# A nanobody against a phosphopantetheine-binding protein

The target was a phosphopantetheine-binding protein from Alphaproteobacteria.

Target sequence: MTTEIETKVISAIVELLDMDDASAVTSKTRIEDDLGIDSGLLLELFMMLEEQVPDLEIEPAELRPEQFATVESFAALIQSCTKEKVPA

Starting nanobody, numbered sequentially along the chain: QVQLQESGGGLVQAGGSLRLSCAASGRTESLKVMGWFRQAPGKEREFVAAISVRLGLSYDADSVKGRFAISRDNAKNTVYLQMNSLKPEDTAVYYCAAGTGKPGITSPEYYAYWGQGTQVTVSS

Predicted starting complex, target first:
Amino acid sequence: MTTEIETKVISAIVELLDMDDASAVTSKTRIEDDLGIDSGLLLELFMMLEEQVPDLEIEPAELRPEQFATVESFAALIQSCTKEKVPA
Amino acid sequence: QVQLQESGGGLVQAGGSLRLSCAASGRTESLKVMGWFRQAPGKEREFVAAISVRLGLSYDADSVKGRFAISRDNAKNTVYLQMNSLKPEDTAVYYCAAGTGKPGITSPEYYAYWGQGTQVTVSS
């Protein structure tokens, strides 16, 4: 199942890598192993998603590599980082 | 506009440490990334490290991974480069850079603002 955030992740990857066709990227696609996105490109990917996902907040010290191993794990991480508990 | 001022360079023995600072001033609200590049004599400017201003995520070049660490002071528009286990091949002018744009954080042409550079010399 492709979520709204997964769709944004795939679009950002397609733009970042200047791909002709997004159909090669699925929820199971491995970000580093399949796409060659190293930590530098991953930082750029995060910055692209910051523009498209409102209220994205990251705690860098709590990030772990398995959270961005695949498209779906990365999208889940992004989704969890948009659930900011705002003081009322 | 944005002004960048480096400090902390100098002469150090191999195996030693230095900490570079870069203070940003002016209209810094548009900055999205800050980083460090270096240039040794006769060589092209080389990416060292970068940090996302808002997200705080960082990336280090392979040549310095594990030895250098970039960080940012959240309360000030200042980034630091902690350089440990320095080697003679780290000798270079180190430049602070800041960008407002999209991808290309390892490419100098994507950074709009540059400091004057600070010399780091590592003797054997």

All structures and binding outcomes described here were computed predictions, and none was measured by experiment.

1. When P103R was applied to the binder, predicted binding went up. Pro103, in CDR3, had rested against the target's Leu16, Glu44 and Met48. Arginine stayed against Leu16 and formed hydrogen bonds to the target backbone at Glu15 and Leu16, which a proline side chain cannot do. The binder's neighboring Lys102 also gained contact with Met47, Met48 and Glu51, so the benefit may have come from both the new bonds and a reseated loop. This design became the parent sequence.

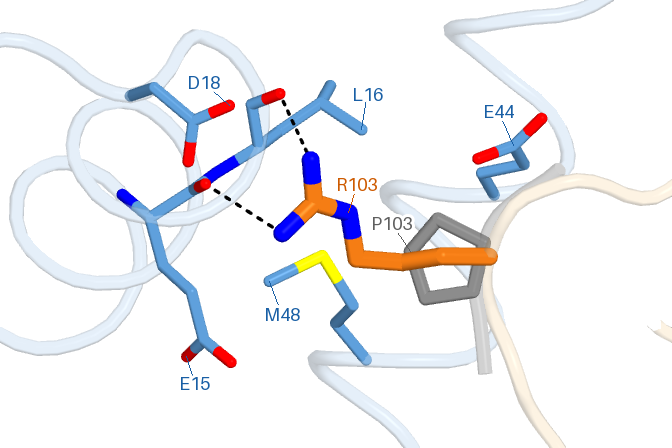
P103R near the target's Glu15, Leu16, Asp18, Glu44 and Met48, with the old side chain in gray, the new one in orange and target residues in blue. Dashes in these pictures mark polar contacts in a single prediction; the discussion ignores those that don't recur across predictions.

2. The modelled interface with L55N was much worse than that of the parent sequence. In CDR2, Leu55 had lain against the target's Phe46 and Glu50. Asparagine hydrogen-bonded to Glu50 but gave up Phe46, and the binder's Arg54 lost its salt bridge to Glu50 while gaining a hydrogen bond to the backbone of target Pro54. The new polar contacts apparently could not repay those losses.

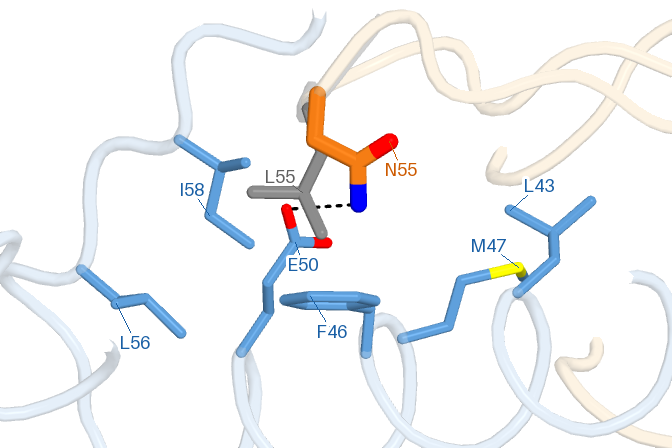
L55N with the target's Leu43, Phe46, Met47, Glu50, Leu56 and Ile58.

3. Relative to the parent sequence, S52N made the nanobody a far poorer predicted binder. Ser52 of CDR2 had sat against the target's Met47. The variant could not be placed reliably on the target, so its contacts were unknown. One possibility was that the larger amide did not fit the space beside the methionine.

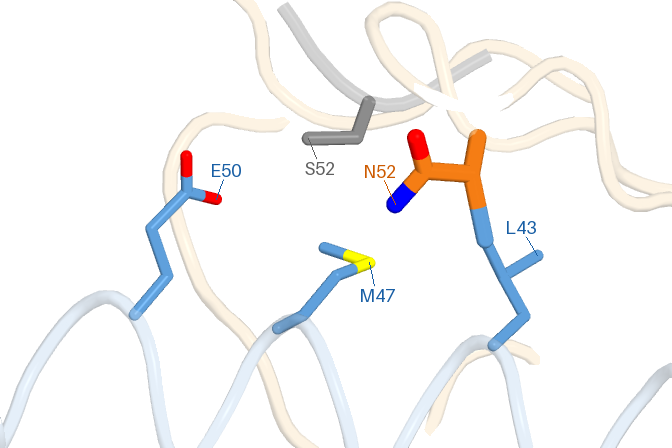
S52N with the target's Leu43, Met47 and Glu50.

4. The model indicated that L57F weakened the interface severely. Leu57, also in CDR2, had nestled among the target's Leu43, Phe46, Ile58 and Pro60. Phenylalanine preserved the hydrophobic character, yet no dependable binding arrangement emerged. The site may have been too closely shaped around leucine to accept a broad, rigid ring.

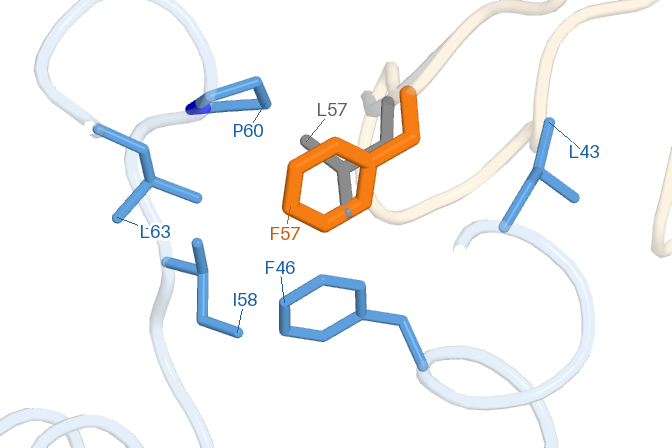
L57F with the target's Leu43, Phe46, Ile58, Pro60 and Leu63.

5. With G56R in the binder, binding was predicted to fall. Gly56, between the two CDR2 leucines, only grazed the target's Pro60, and arginine did no more. The contacts therefore did not explain the decline. Glycine permits backbone angles that other residues disfavor, and the loop may have relied on that freedom.

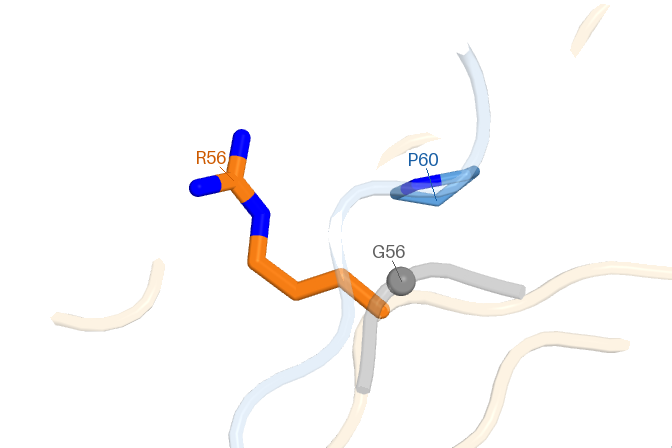
G56R beside the target's Pro60.

6. For L55I, the computed interface was far worse than the parent's. Isoleucine retained leucine's contacts with the target's Phe46 and Glu50 and added Ile58, so no missing partner accounted for the result. Isoleucine branches closer to the backbone than leucine does, which could have strained the loop or loosened the fit.

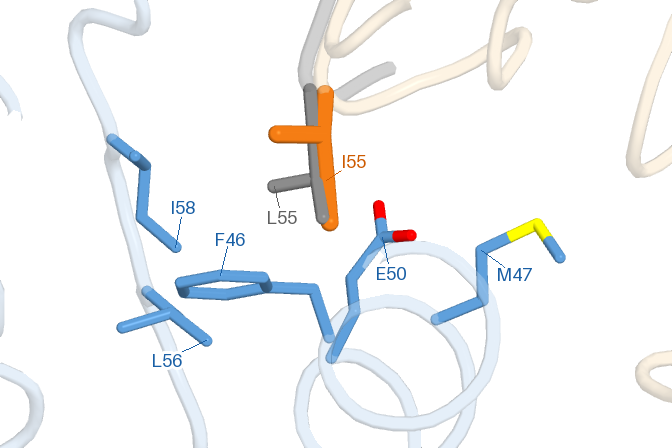
L55I with the target's Phe46, Met47, Glu50, Leu56 and Ile58.

7. Compared with the parent sequence, L57P gave a much poorer binder in the prediction. The leucine's contacts with the target's Leu43, Phe46, Ile58 and Pro60 gave way to a complex too uncertain to interpret. Proline has less reach and restricts the backbone. Together with L57F, this suggested that the position required a particular shape as well as nonpolar character.

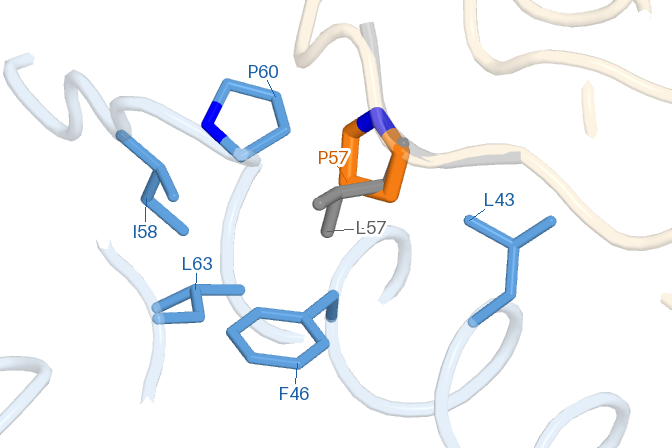
L57P, laid onto the earlier design's pose, with the target's Leu43, Phe46, Ile58, Pro60 and Leu63.

8. According to the model, G104N left the interface about as strong as before. Gly104 of CDR3 had hydrogen-bonded through its backbone to the target's Glu44, and asparagine did the same, although the binder's Leu57 lost contact with target Leu43. A main-chain bond can survive a change of side chain, which probably explained the tolerance. The mutation was not carried forward.

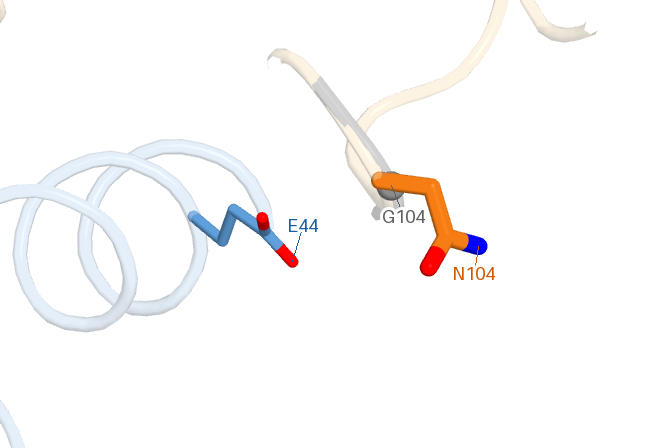
G104N beside the target's Glu44.

9. When Y59W was introduced, predicted binding dropped sharply. Tyr59 of CDR2 had lain over the target's Ser39 and Gly40, small residues that let a ring approach a helix closely. Tryptophan kept only the Gly40 contact. Its wider ring system, lacking tyrosine's hydroxyl, presumably matched this surface less well.

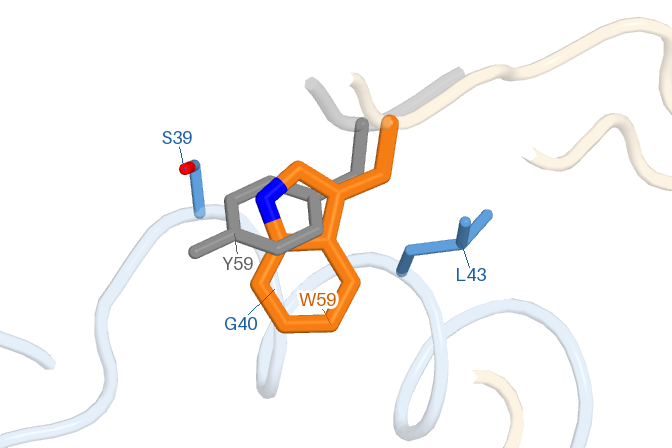
Y59W with the target's Ser39, Gly40 and Leu43.

10. The predicted interface with G101S was roughly equal to that of the parent sequence. Gly101 in CDR3 had only brushed the target's Met47, and serine made no persistent contact with the target. Little seemed to be gained or lost at this peripheral position, and the parent kept its glycine.

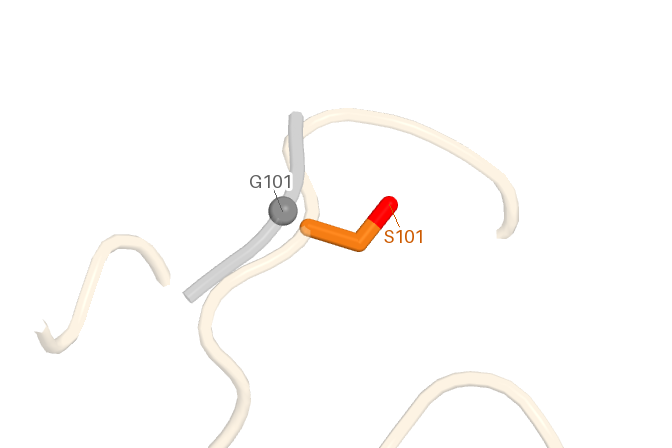
G101S, with no target residue close enough to be drawn.

11. Relative to the parent, L55G was expected to bind far more poorly. It removed the whole side chain that had met the target's Phe46 and Glu50, and the variant found no convincing position on the target. Lost hydrophobic burial was a likely cause, perhaps compounded by the flexibility of adjacent glycines at binder positions 55 and 56.

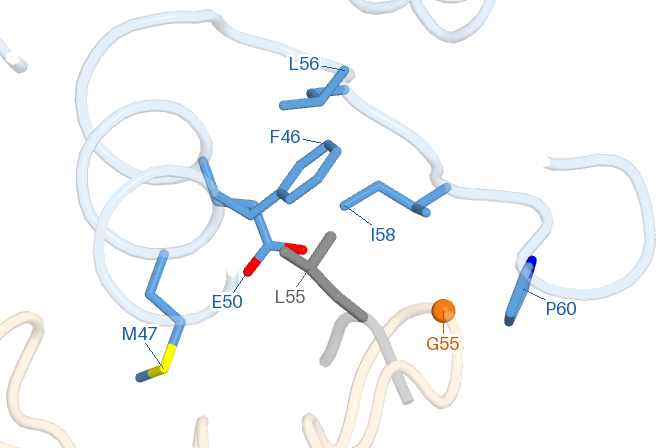
L55G with the target's Phe46, Met47, Glu50, Leu56, Ile58 and Pro60.

12. In the model, L55A greatly weakened the interface. Alanine touched the target's Ile58 and hydrogen-bonded through its backbone to Glu50, but did not reach Phe46. The binder's Arg54 exchanged its salt bridge with Glu50 for a hydrogen bond to that residue's backbone. As with asparagine, the Phe46 contact and the salt bridge disappeared together, suggesting that leucine also helped to position its neighbor.

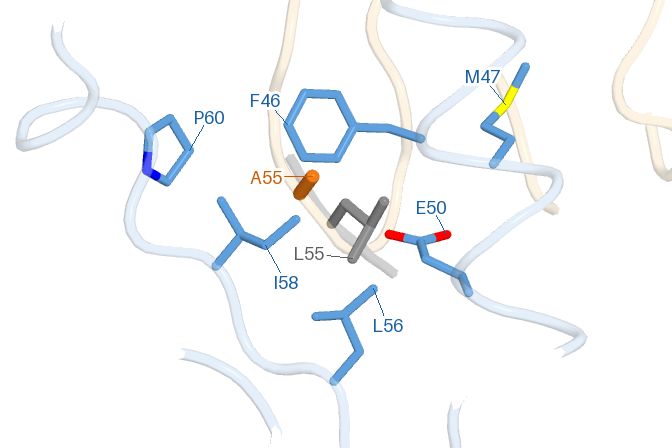
L55A with the target's Phe46, Met47, Glu50, Leu56, Ile58 and Pro60.

13. Once G56L was applied, computed binding went down. Leucine, like the glycine it replaced, made only glancing contact with the target's Pro60. A charged and a nonpolar side chain had now both been unfavorable here without changing that contact, which supported the inference that glycine served the conformation of CDR2.

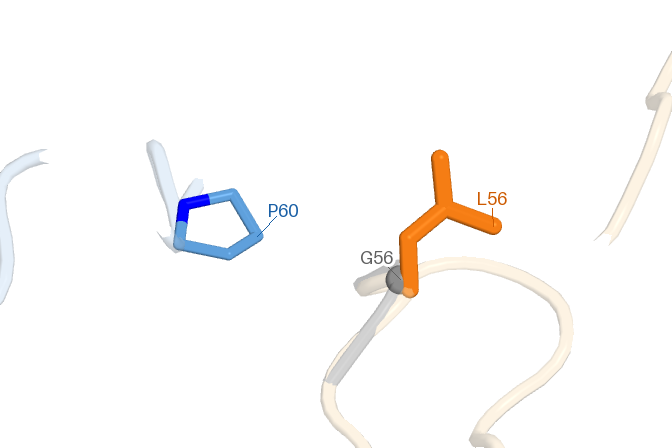
G56L beside the target's Pro60.

14. The interface predicted for S52G was worse than the parent's. The serine's contact with the target's Met47 disappeared, and glycine merely skimmed Leu43. The binder's Leu57 also lost touch with Leu43, although that had been tolerated with G104N. Since asparagine had fared worse still, serine seemed to be about the size that this space allowed.

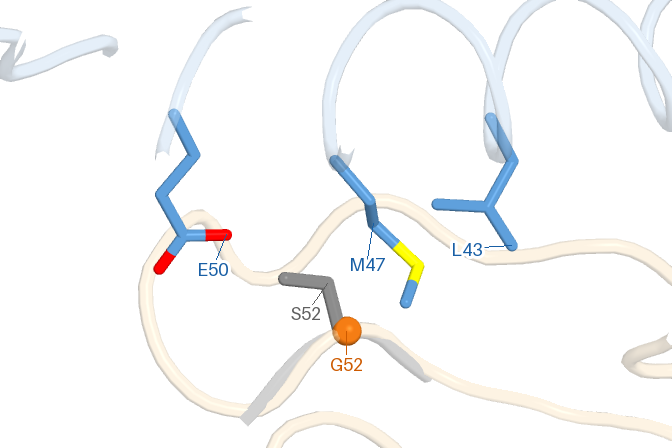
S52G with the target's Leu43, Met47 and Glu50.

15. Set against the parent sequence, L55M produced a poorer predicted binder. Methionine kept the contacts with the target's Phe46 and Glu50 and extended to Met47 and Ile58. The decline was smaller than with asparagine, isoleucine, glycine or alanine, perhaps because methionine best approximated leucine's reach and shape near the backbone. The wider set of contacts did not explain why it still fell short, though its greater flexibility may have carried a cost.

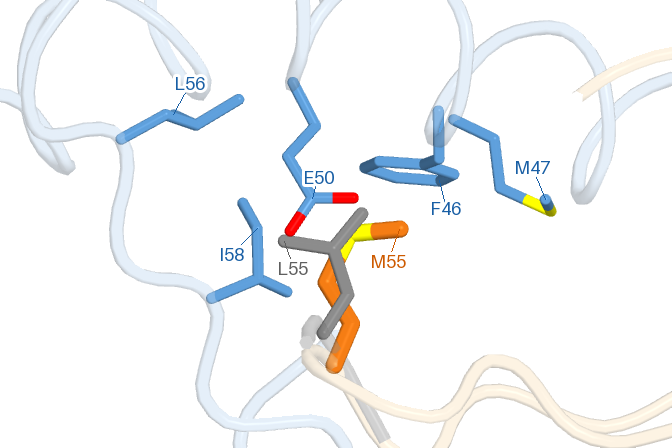
L55M with the target's Phe46, Met47, Glu50, Leu56 and Ile58.

16. The model indicated that R103M weakened the interface. Arginine had leaned on the target's Leu16 and hydrogen-bonded to the backbone of Glu15 and Leu16, whereas methionine made only a faint contact with Glu44. A long side chain alone was thus insufficient. Arginine's advantage over both methionine and proline probably lay in its positively charged, hydrogen-donating tip, which suited the backbone carbonyls and acidic residues nearby.

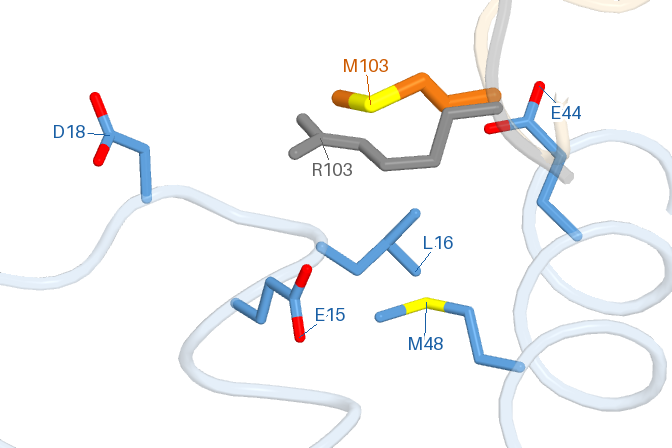
R103M with the target's Glu15, Leu16, Asp18, Glu44 and Met48.

17. With S58A applied to the binder, predicted binding stayed essentially level. Serine and alanine at this CDR2 position each came only lightly into contact with the target's Leu43. The hydroxyl appeared to contribute little to recognition, and the parent sequence was left unchanged.

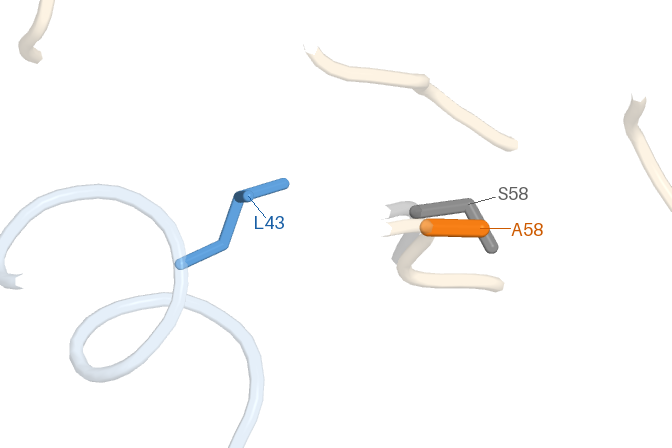
S58A beside the target's Leu43.

18. The modelled interface with K102P was better than that of the parent sequence. Lys102 in CDR3 had lain against the target's Met47, Met48 and Glu51 and formed a salt bridge with Glu51. Proline touched the same residues without the salt bridge. Its compact nonpolar ring plausibly suited the methionines and stiffened the loop, outweighing a charge pair that may have been worth little near solvent. This design, carrying P103R/K102P, became the parent sequence.

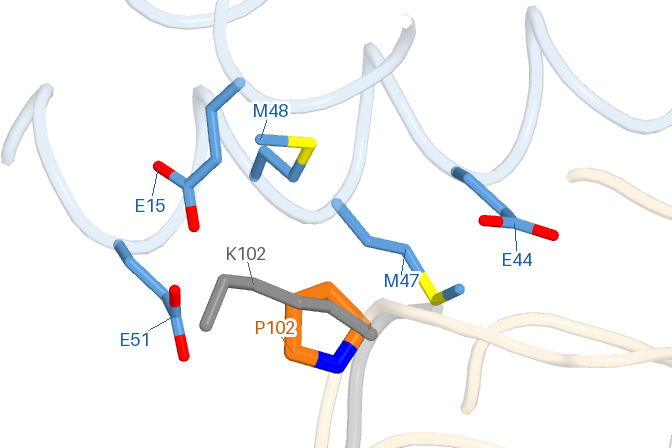
K102P with the target's Glu15, Glu44, Met47, Met48 and Glu51.

19. Relative to the new parent, V33A made the nanobody a poorer binder by prediction. Val33 of CDR1 had rested on the target's Met47, and alanine still did so. With the partner unchanged, the likely explanation was that the smaller side chain covered less of the methionine or gave less support to the adjacent loops. Valine was retained.

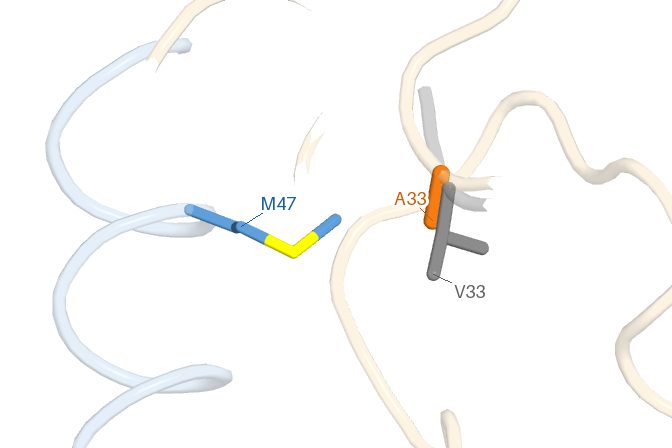
V33A beside the target's Met47.

The best design overall was therefore P103R/K102P. It was predicted to bind far better than the starting nanobody, although its modelled interface carried only moderate confidence.

Final sequence: QVQLQESGGGLVQAGGSLRLSCAASGRTESLKVMGWFRQAPGKEREFVAAISVRLGLSYDADSVKGRFAISRDNAKNTVYLQMNSLKPEDTAVYYCAAGTGPRGITSPEYYAYWGQGTQVTVSS

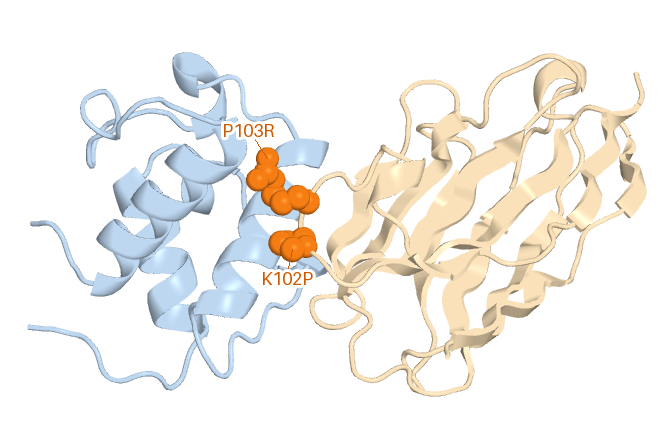
The whole final complex, with the target in pale blue, the binder in pale orange and the side chains that differ from the start as orange spheres.

The predictions favored a binder that fitted the target's nonpolar patch closely and engaged the acidic residues around it. In CDR2, this meant Leu55 against the target's Phe46, Met47, Glu50, Leu56 and Ile58, Leu57 against Phe46, Ile58 and Pro60, and Tyr59 over Ser39 and Gly40. Target Met47 was also met by a small serine at binder position 52, valine at 33 and proline at 102, the last extending to Met48 and Glu51.

Among the polar contacts, the predictions favored arginine at binder position 103, which in the final model bonded to the backbone of target Leu16 and formed a salt bridge with Glu44. The backbones of binder Gly104 and Ile105 also bonded to Glu44, while Arg54 paired with Glu50 and Lys32 touched Glu51. Ile105, Arg54 and Lys32 were never mutated, so their individual importance remained untested.

Binder positions 58, 101 and 104 each tolerated the one mutation tried, without predicted gain. The predictions argued against replacing either CDR2 leucine, even with another hydrophobic residue, and against adding bulk at 56 or 59, resizing Ser52, shrinking Val33 or making 103 nonpolar. On this target, they favored a well-matched side-chain shape over simply touching more residues.